Substitutions in a nanobody against a colicin D immunity domain protein

The target is a colicin D immunity protein domain-containing protein from Enterocloster clostridioformis. The site is mostly helical, mixing hydrophobic side chains with glutamines and acidic residues.

Target sequence: MENQVLQQIADYLNGKITKEEYSIIVQEYMTLCGDDLIKRNISFYQKFMESVPDICLYYVDEPDDSDYKEREFRKNIQLIYRELMNLT

Starting nanobody (VHH): QVQLQESGGGLEQPGGSLRLSCATSGVTSNIVAIGWYRQAPGKQRELVATFINRDEILYADFVEGRFTISRDNAKNTVYLQMNGLRPEDTAVYYCHAKRVDDRTRKILEYWGQGTQVTVSS

Computed backbone of the complex, before any changes:
């Protein structure tokens, strides 16, 4: 599961999916994890859930075309990606 | 717009099997998530299984390996094979999809009308 989560982030960072498409993937993880968070790596999923949904909410929810939102989304996702890599 | 039409529900005995189908039509490009939710009487709608990012699959824990999601892209159809049915699987099963609109960049969500699955002895 961690490798799958990391691959979806890498797909965004490598330009295979947009921030809007990645935000949908995050919404599906939130729906799935709302009942039971994954227990084998609490640090990884706690870090993901405390950061990534808010990044999506702040930079994706409004449909304004902003270079600022693109740069900030990418910057924040890169930081979280590095942190998550260290928790695997 | 995306239209979702479920079929294949019905009455089954515990331990039995059903195969649900969800036919998709309309603007099917840019579908990022497509799969199945269910809602039992008096309960909140819950995720059962979904494709994300084309090839990745998520299953709810309660599925416990009993259900398999699959699809036939040539037919624009997503399936849910339900084996080892239990009375607690009784619910209306909904096909669900999310996509990004190319022009507005908005995330759009679509629901089918639902198909009833009833499992009783």
């Amino acid at each position: 599961m961690e490798n799958q989560v990391l691959q979806q982030i890498a797909d965004y960072l490598n330009g295979k999916i947009t921030k809007e498409e990645y935000s949908i993937i995050v919404q599906e993880y939130m729906t799935l994890c709302g009942d039971d968070l994954i227990k084998r790596n609490i640090s990884f999923y706690q870090k993901f859930m405390e950061s990534v949904p808010d990044i999506c909410l702040y930079y994706v929810d409004e449909p304004d075309d902003s270079d600022y939102k693109e740069r900030e989304f990418r910057k924040n996702i890169q930081l979280i990606y590095r942190e998550l890599m260290n928790l695997t | 717009q995306v239209q979702l039409q479920e079929s294949g529900g019905g009455l089954e005995q515990p331990g039995g099997s059903l195969r649900l189908s969800c036919a998709t039509s309309g603007v099917t490009s840019n579908i990022v998530a497509i799969g199945w939710y269910r809602q039992a009487p008096g309960k909140q709608r819950e995720l059962v299984a979904t494709f994300i990012n084309r090839d990745e699959i998520l299953y709810a824990d309660f599925v416990e390996g009993r259900f398999t999601i699959s699809r036939d892209n040539a037919k624009n159809t997503v399936y849910l094979q339900m084996n080892g049915l239990r009375p607690e699987d009784t619910a209306v099963y909904y096909c669900h999809a999310k996509r990004v609109d190319d022009r507005t960049r908005k995330i759009l969500e679509y629901w089918g009308q639902g198909t009833q699955v009833t499992v009783s002895s």

Numbering runs sequentially along each chain, not by an antibody scheme. All structures and binding effects here are computed, not measured.

At the start, the binder's CDR2 covers target I25, Y29 and L32 and hydrogen bonds to target Q4, Q8 and D11. CDR3 rests on target I24 and forms salt bridges with target E20 and E28. Each step modifies the working design, meaning the best one so far.

Step 1. The predicted affinity of I52V + R105T is far lower than that of the starting design. Binder I52 sits against target I25, E28 and Y29, while binder R105 pairs with target E20 and hydrogen bonds to target T18. The variant has no reliable pose, and shortening either side chain could be responsible.

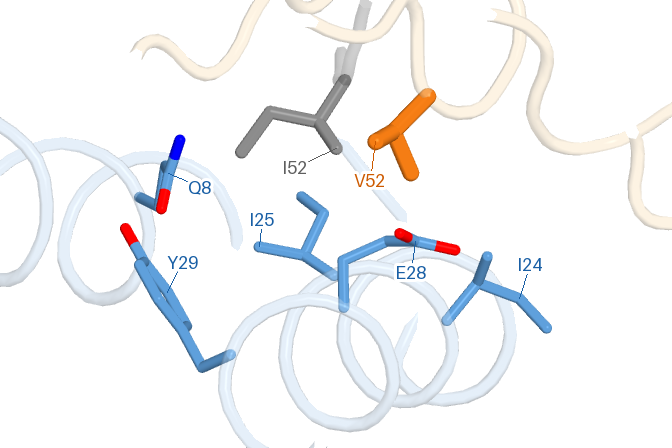
I52V near target I25, E28 and Y29, with the old side chain gray, the new one orange and target residues blue. In every panel, a dashed line is a polar contact in that particular model; the text counts only contacts that most of the models share.

Step 2. Introduce T50I + L58F and you get a steep decline in predicted binding. Binder T50 only grazes target E28, while binder L58 lies against target E28, Y29 and L32. The larger replacements may crowd this patch, though there is no trustworthy model to check.

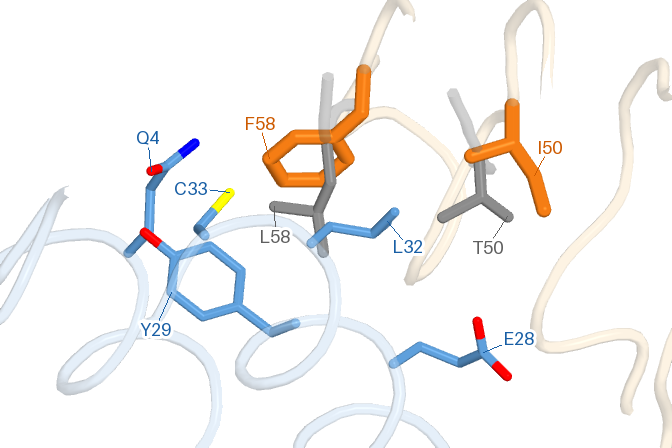
T50I + L58F near target E28, Y29 and L32.

Step 3. As modelled, N53G + E56Q + R103P binds much less strongly than the working design and cannot be placed with confidence. Glycine removes the binder amide that hydrogen bonds to target Q8 and D11. Binder E56 bonds to target Q4, so its replacement may matter too. Binder R103 has no lasting contact, but proline could reshape CDR3.

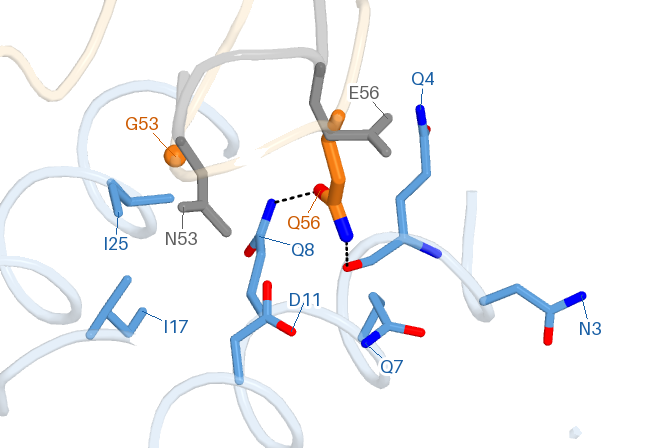
N53G + E56Q near target Q4, Q8 and D11.

Step 4. Swapping in N30D + I107M is predicted to make the nanobody a stronger binder, and both substitutions carry forward. Binder position 30, in CDR1, makes no steady contact either way, and M107 in CDR3 rests on target I24 as isoleucine does. Hydrogen bonds from binder Y37 to target E28 and from binder E56 to target Q4 disappear, so the contacts do not explain the gain.

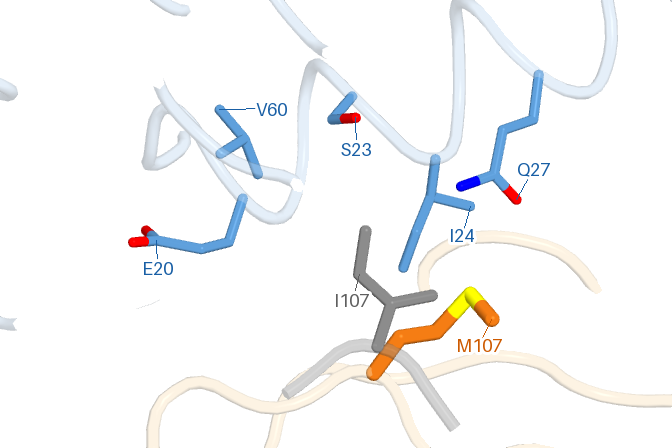
I107M near target E20, I24 and Q27.

Step 5. The V32S + L58I variant is expected to bind far less strongly. Binder V32, in CDR1, touches target E21, I24 and I25, and binder L58 touches target M1, E28, Y29 and L32. No dependable pose emerges. Serine would cover the two target isoleucines poorly, but this pair alone cannot assign the blame.

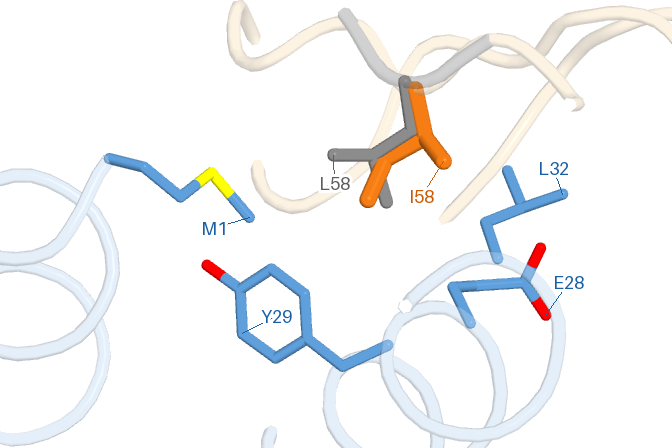
L58I overlaid on the earlier pose, near target E28, Y29 and L32.

Step 6. Computed binding by T50R + L58Y trails the working design badly, with no convincing placement on the target. Binder T50 just brushes target E28 and L32, both of which binder L58 also contacts. Arginine might seem suited to a nearby glutamate, but as in step 2, two larger side chains may not fit.

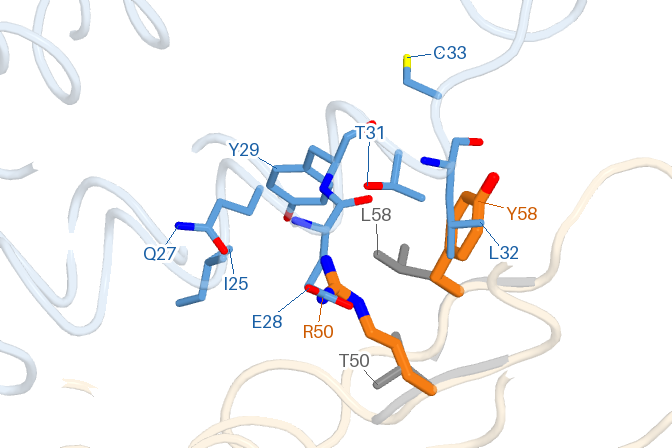
T50R + L58Y overlaid on the earlier pose, near target E28, Y29 and L32.

Step 7. For T50S + R54S, predicted affinity is much lower. Binder S50 gains a hydrogen bond to target E28. However, binder R54 lies against target Q7 and forms a salt bridge with target D11, and serine keeps neither contact. Neighboring binder N53 also loses its bonds to target Q8 and D11, suggesting that this polar network outweighs the new bond.

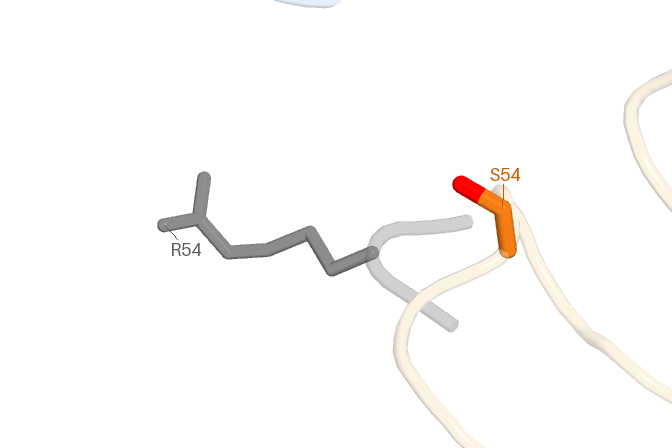
R54S, with the old binder overlaid on the new pose and no target residue close enough to draw.

Step 8. Introduce N53W + R54L and modelled binding falls sharply, leaving the pose uncertain. The binder's amide and positive charge, which engage target Q8 and D11, give way to hydrophobic groups. These probably make poor partners for a carboxylate, which is costly to bury without hydrogen bonds.

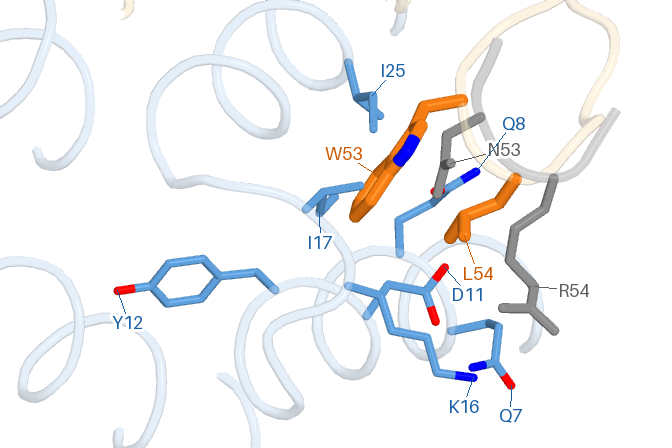
N53W + R54L overlaid on the earlier pose, near target Q7, Q8 and D11.

Step 9. In the prediction, K98V + R99M + M107R binds more strongly than the working design, and all three substitutions stay. The salt bridge to target E28 passes from binder K98 to R107, which still lies along target I24. Binder V98 packs against that same glutamate, while binder M99 has no steady contact. The pose shifts, bringing binder R54 onto target K16 and I17 and binder L58 onto target C33, although some other contacts go. Arginine plausibly suits position 107 by offering both a hydrocarbon stem and a charged tip.

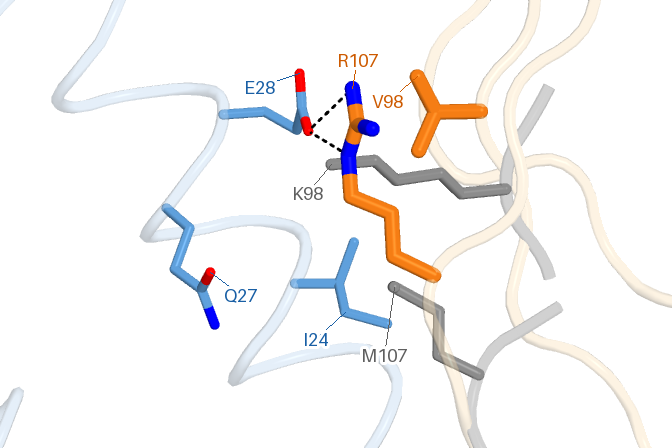
K98V + M107R near target I24, Q27 and E28.

Step 10. Swapping in E56Q + R107I leaves a much weaker predicted binder, in a shifted pose. Binder I107 still meets target I24 but cannot pair with target E28, and binder K98 is no longer there to do so. Binder Q56 also lacks the hydrogen bond that E56 now makes to target Q8. Either loss could matter.

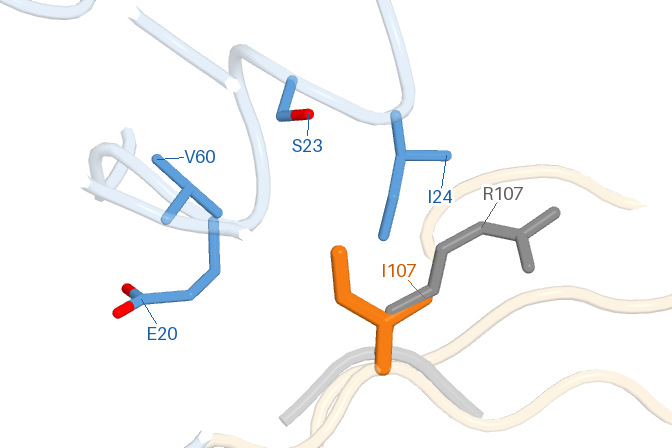
R107I near target E20, S23 and I24, with the old binder overlaid on the new pose.

Step 11. The L58I + R105N variant is expected to bind more strongly and becomes the working design. Binder I58 keeps leucine's contacts with target Y29, L32 and C33, and binder N105 stays against target E20 without arginine's salt bridge. The contacts offer no clear reason for the gain. They do suggest that this bridge is dispensable, and the tolerance of I58 casts suspicion on V32S in step 5.

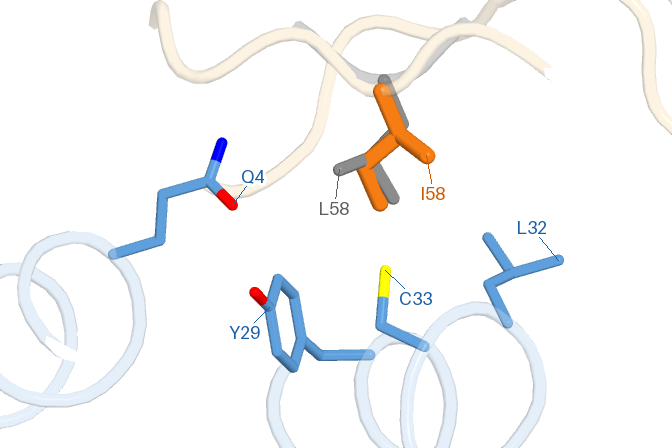
L58I near target Y29, L32 and C33.

Step 12. Predicted binding by V32D + N105I falls far short of the working design, and no reliable complex results. Binder V32 sits on target E21 and I25, so aspartate would put a negative charge beside an acid and a hydrophobic residue. Binder I105 would also offer target E20 a nonpolar group in place of an amide.

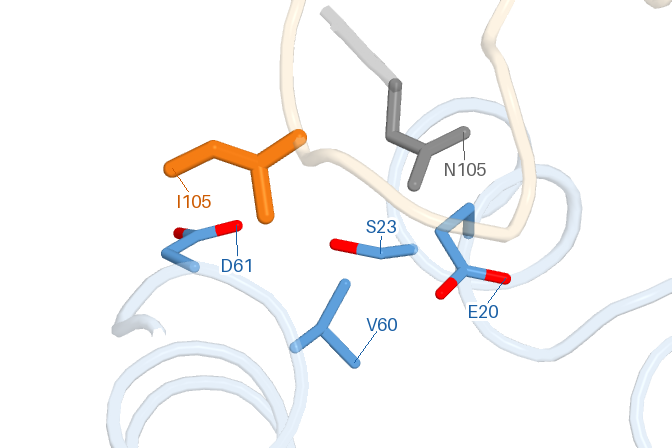
N105I overlaid on the earlier pose, near target E20 and S23.

Step 13. With N53Q + I58P + K106R, computed affinity is far lower and the pose moves. Binder Q53, one methylene longer, keeps target I25 but loses Q8 and the bond to D11. Binder P58 leaves target Y29, L32 and C33 for M1 and R40, perhaps because proline distorts the backbone. Binder position 106 only skims target I24 either way.

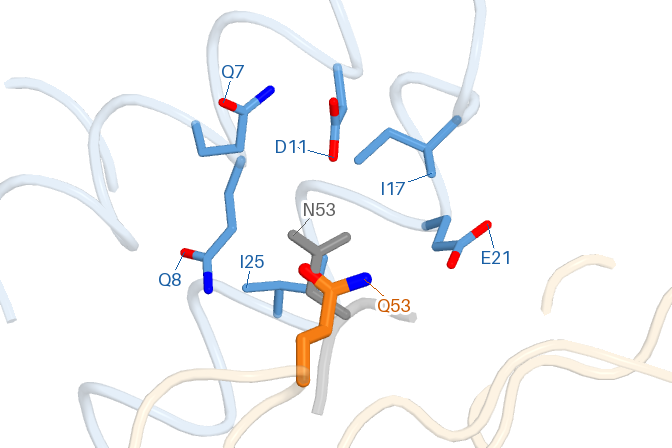
N53Q near target Q8, D11 and I25.

Step 14. Introduce N53L + E56I and you get a large drop in predicted binding. Binder I56 spreads over target Q4, V5, Q8 and Y29, and binder L53 still touches target I25. Neither side chain can hydrogen bond, however, and the added packing apparently cannot replace the bonds to target Q8 and D11.

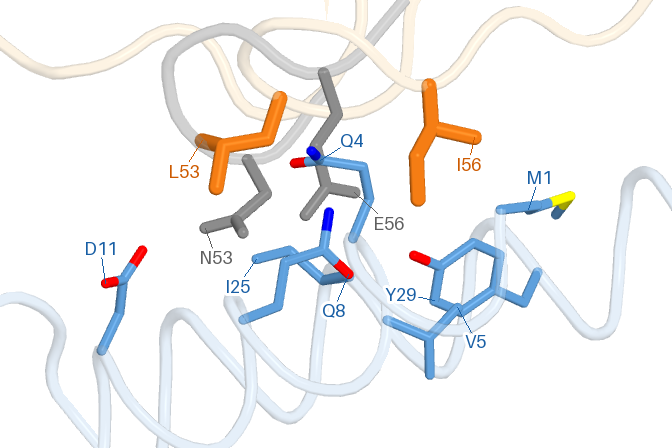
N53L + E56I near target Q4, Q8, D11 and I25.

Step 15. As modelled, N53F + E56R binds much less strongly than the working design. Binder F53 retains only target I25, and binder R56 hardly reaches target Q4. The same two hydrogen bonds are missing as in step 14, which again suggests that covering target I25 is not enough.

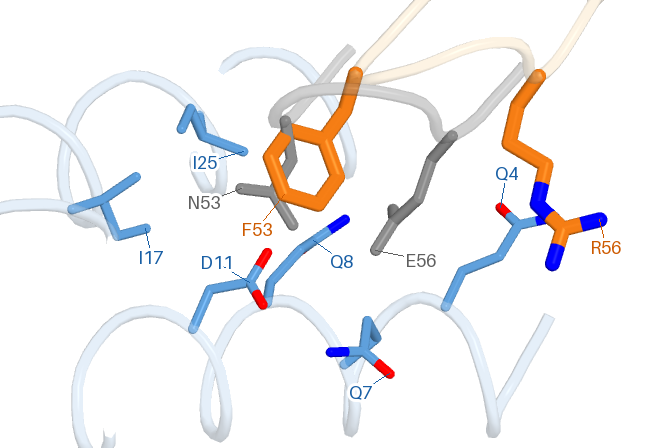
N53F + E56R near target Q4, Q8, D11 and I25.

Step 16. Swapping in R54Q + R107N is predicted to leave a far weaker binder, without a well-defined pose. Binder R54 and R107 pair with target D11 and E28, respectively. Shorter, neutral amides can form neither salt bridge, a likely cause of the decline.

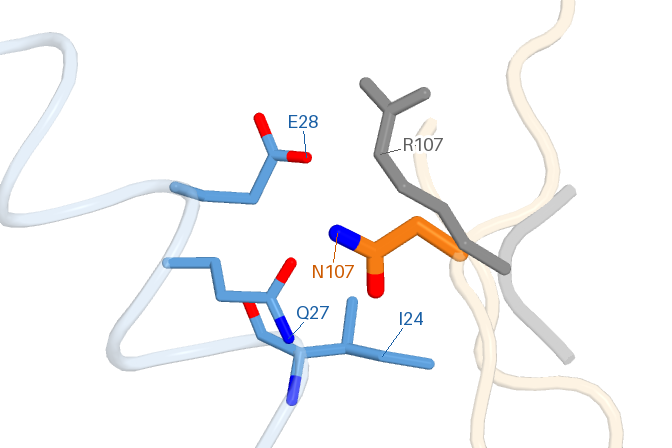
R107N overlaid on the earlier pose, near target I24, Q27 and E28.

Step 17. The T50Y + R107N variant is expected to bind much less strongly, and its placement is unresolved. Target E28 again loses its charged partner, while a large ring replaces binder T50, which lightly touches target L32. Lost charge and crowding may both contribute.

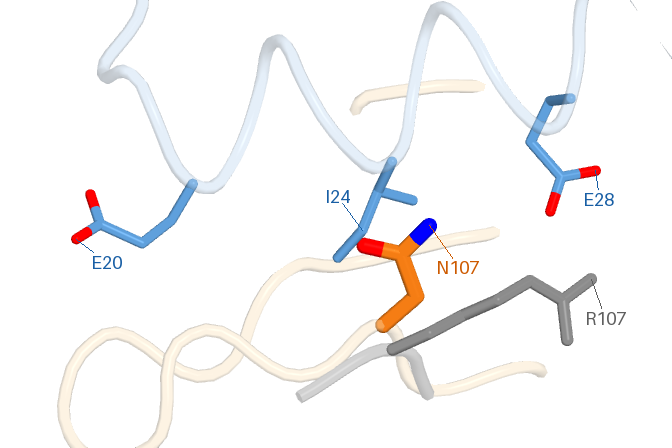
R107N overlaid on the earlier pose, near target E20, I24 and E28.

Step 18. Computed binding by K106L + R107K roughly matches the working design, which stays unchanged. Binder K107 preserves the contact with target I24 and the salt bridge to target E28, and binder position 106 remains peripheral. Either long, positive side chain seems to serve at 107.

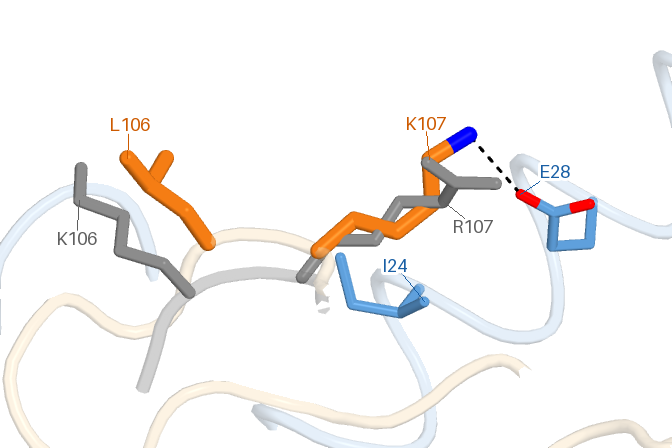
K106L + R107K near target I24 and E28.

Step 19. The predicted affinity of E56L + R107Y is far lower, with no credible pose. Leucine cannot reproduce binder E56's hydrogen bond to target Q8, and tyrosine offers target E28 no positive charge. Both losses plausibly count.

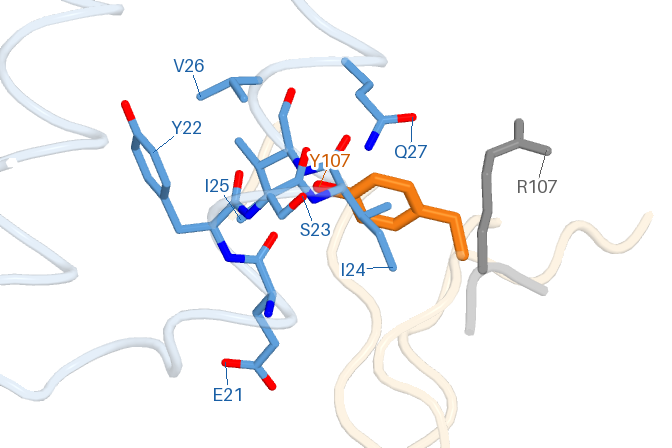
R107Y overlaid on the earlier pose, near target S23, I24 and Q27.

The best design overall comes from step 11 and carries N30D + L58I + K98V + R99M + R105N + I107R relative to the start. It is predicted to bind far better than the starting nanobody, with a confidently modelled interface.

Final sequence: QVQLQESGGGLEQPGGSLRLSCATSGVTSDIVAIGWYRQAPGKQRELVATFINRDEIIYADFVEGRFTISRDNAKNTVYLQMNGLRPEDTAVYYCHAVMVDDRTNKRLEYWGQGTQVTVSS

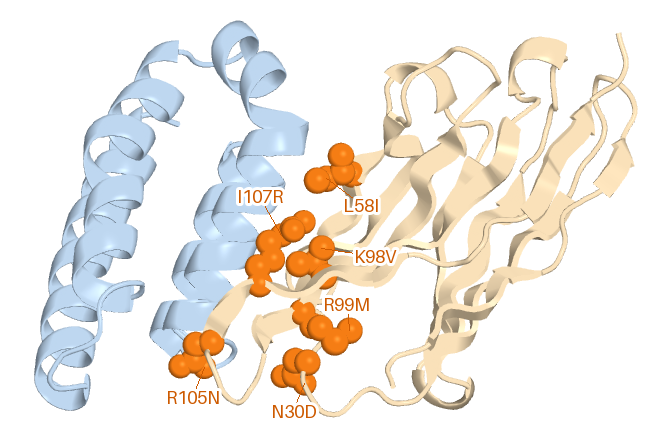
The final complex, with the target pale blue, the binder pale orange and side chains that differ from the start as orange spheres.

So what does this target want? Since every step combines substitutions, preferences at single positions are inferences. The predictions favor compact hydrophobic side chains in the middle of the interface: binder V32 and I52 on target I25, binder I58 on target Y29, L32 and C33, and binder V100 on target I24. Around these they favor specific polar partners: binder N53 and R54 for target D11, binder E56 for target Q8, and a positive charge for target E28, supplied by arginine or lysine at binder 107 when 98 is valine. A salt bridge to target E20 appears optional.

The predictions disfavor variants that enlarge binder T50, make position 32 polar or acidic, or put an aromatic residue or proline at 58. They also disfavor trading the CDR2 hydrogen bonds for hydrophobic bulk, or leaving target D11 or E28 without a positive partner.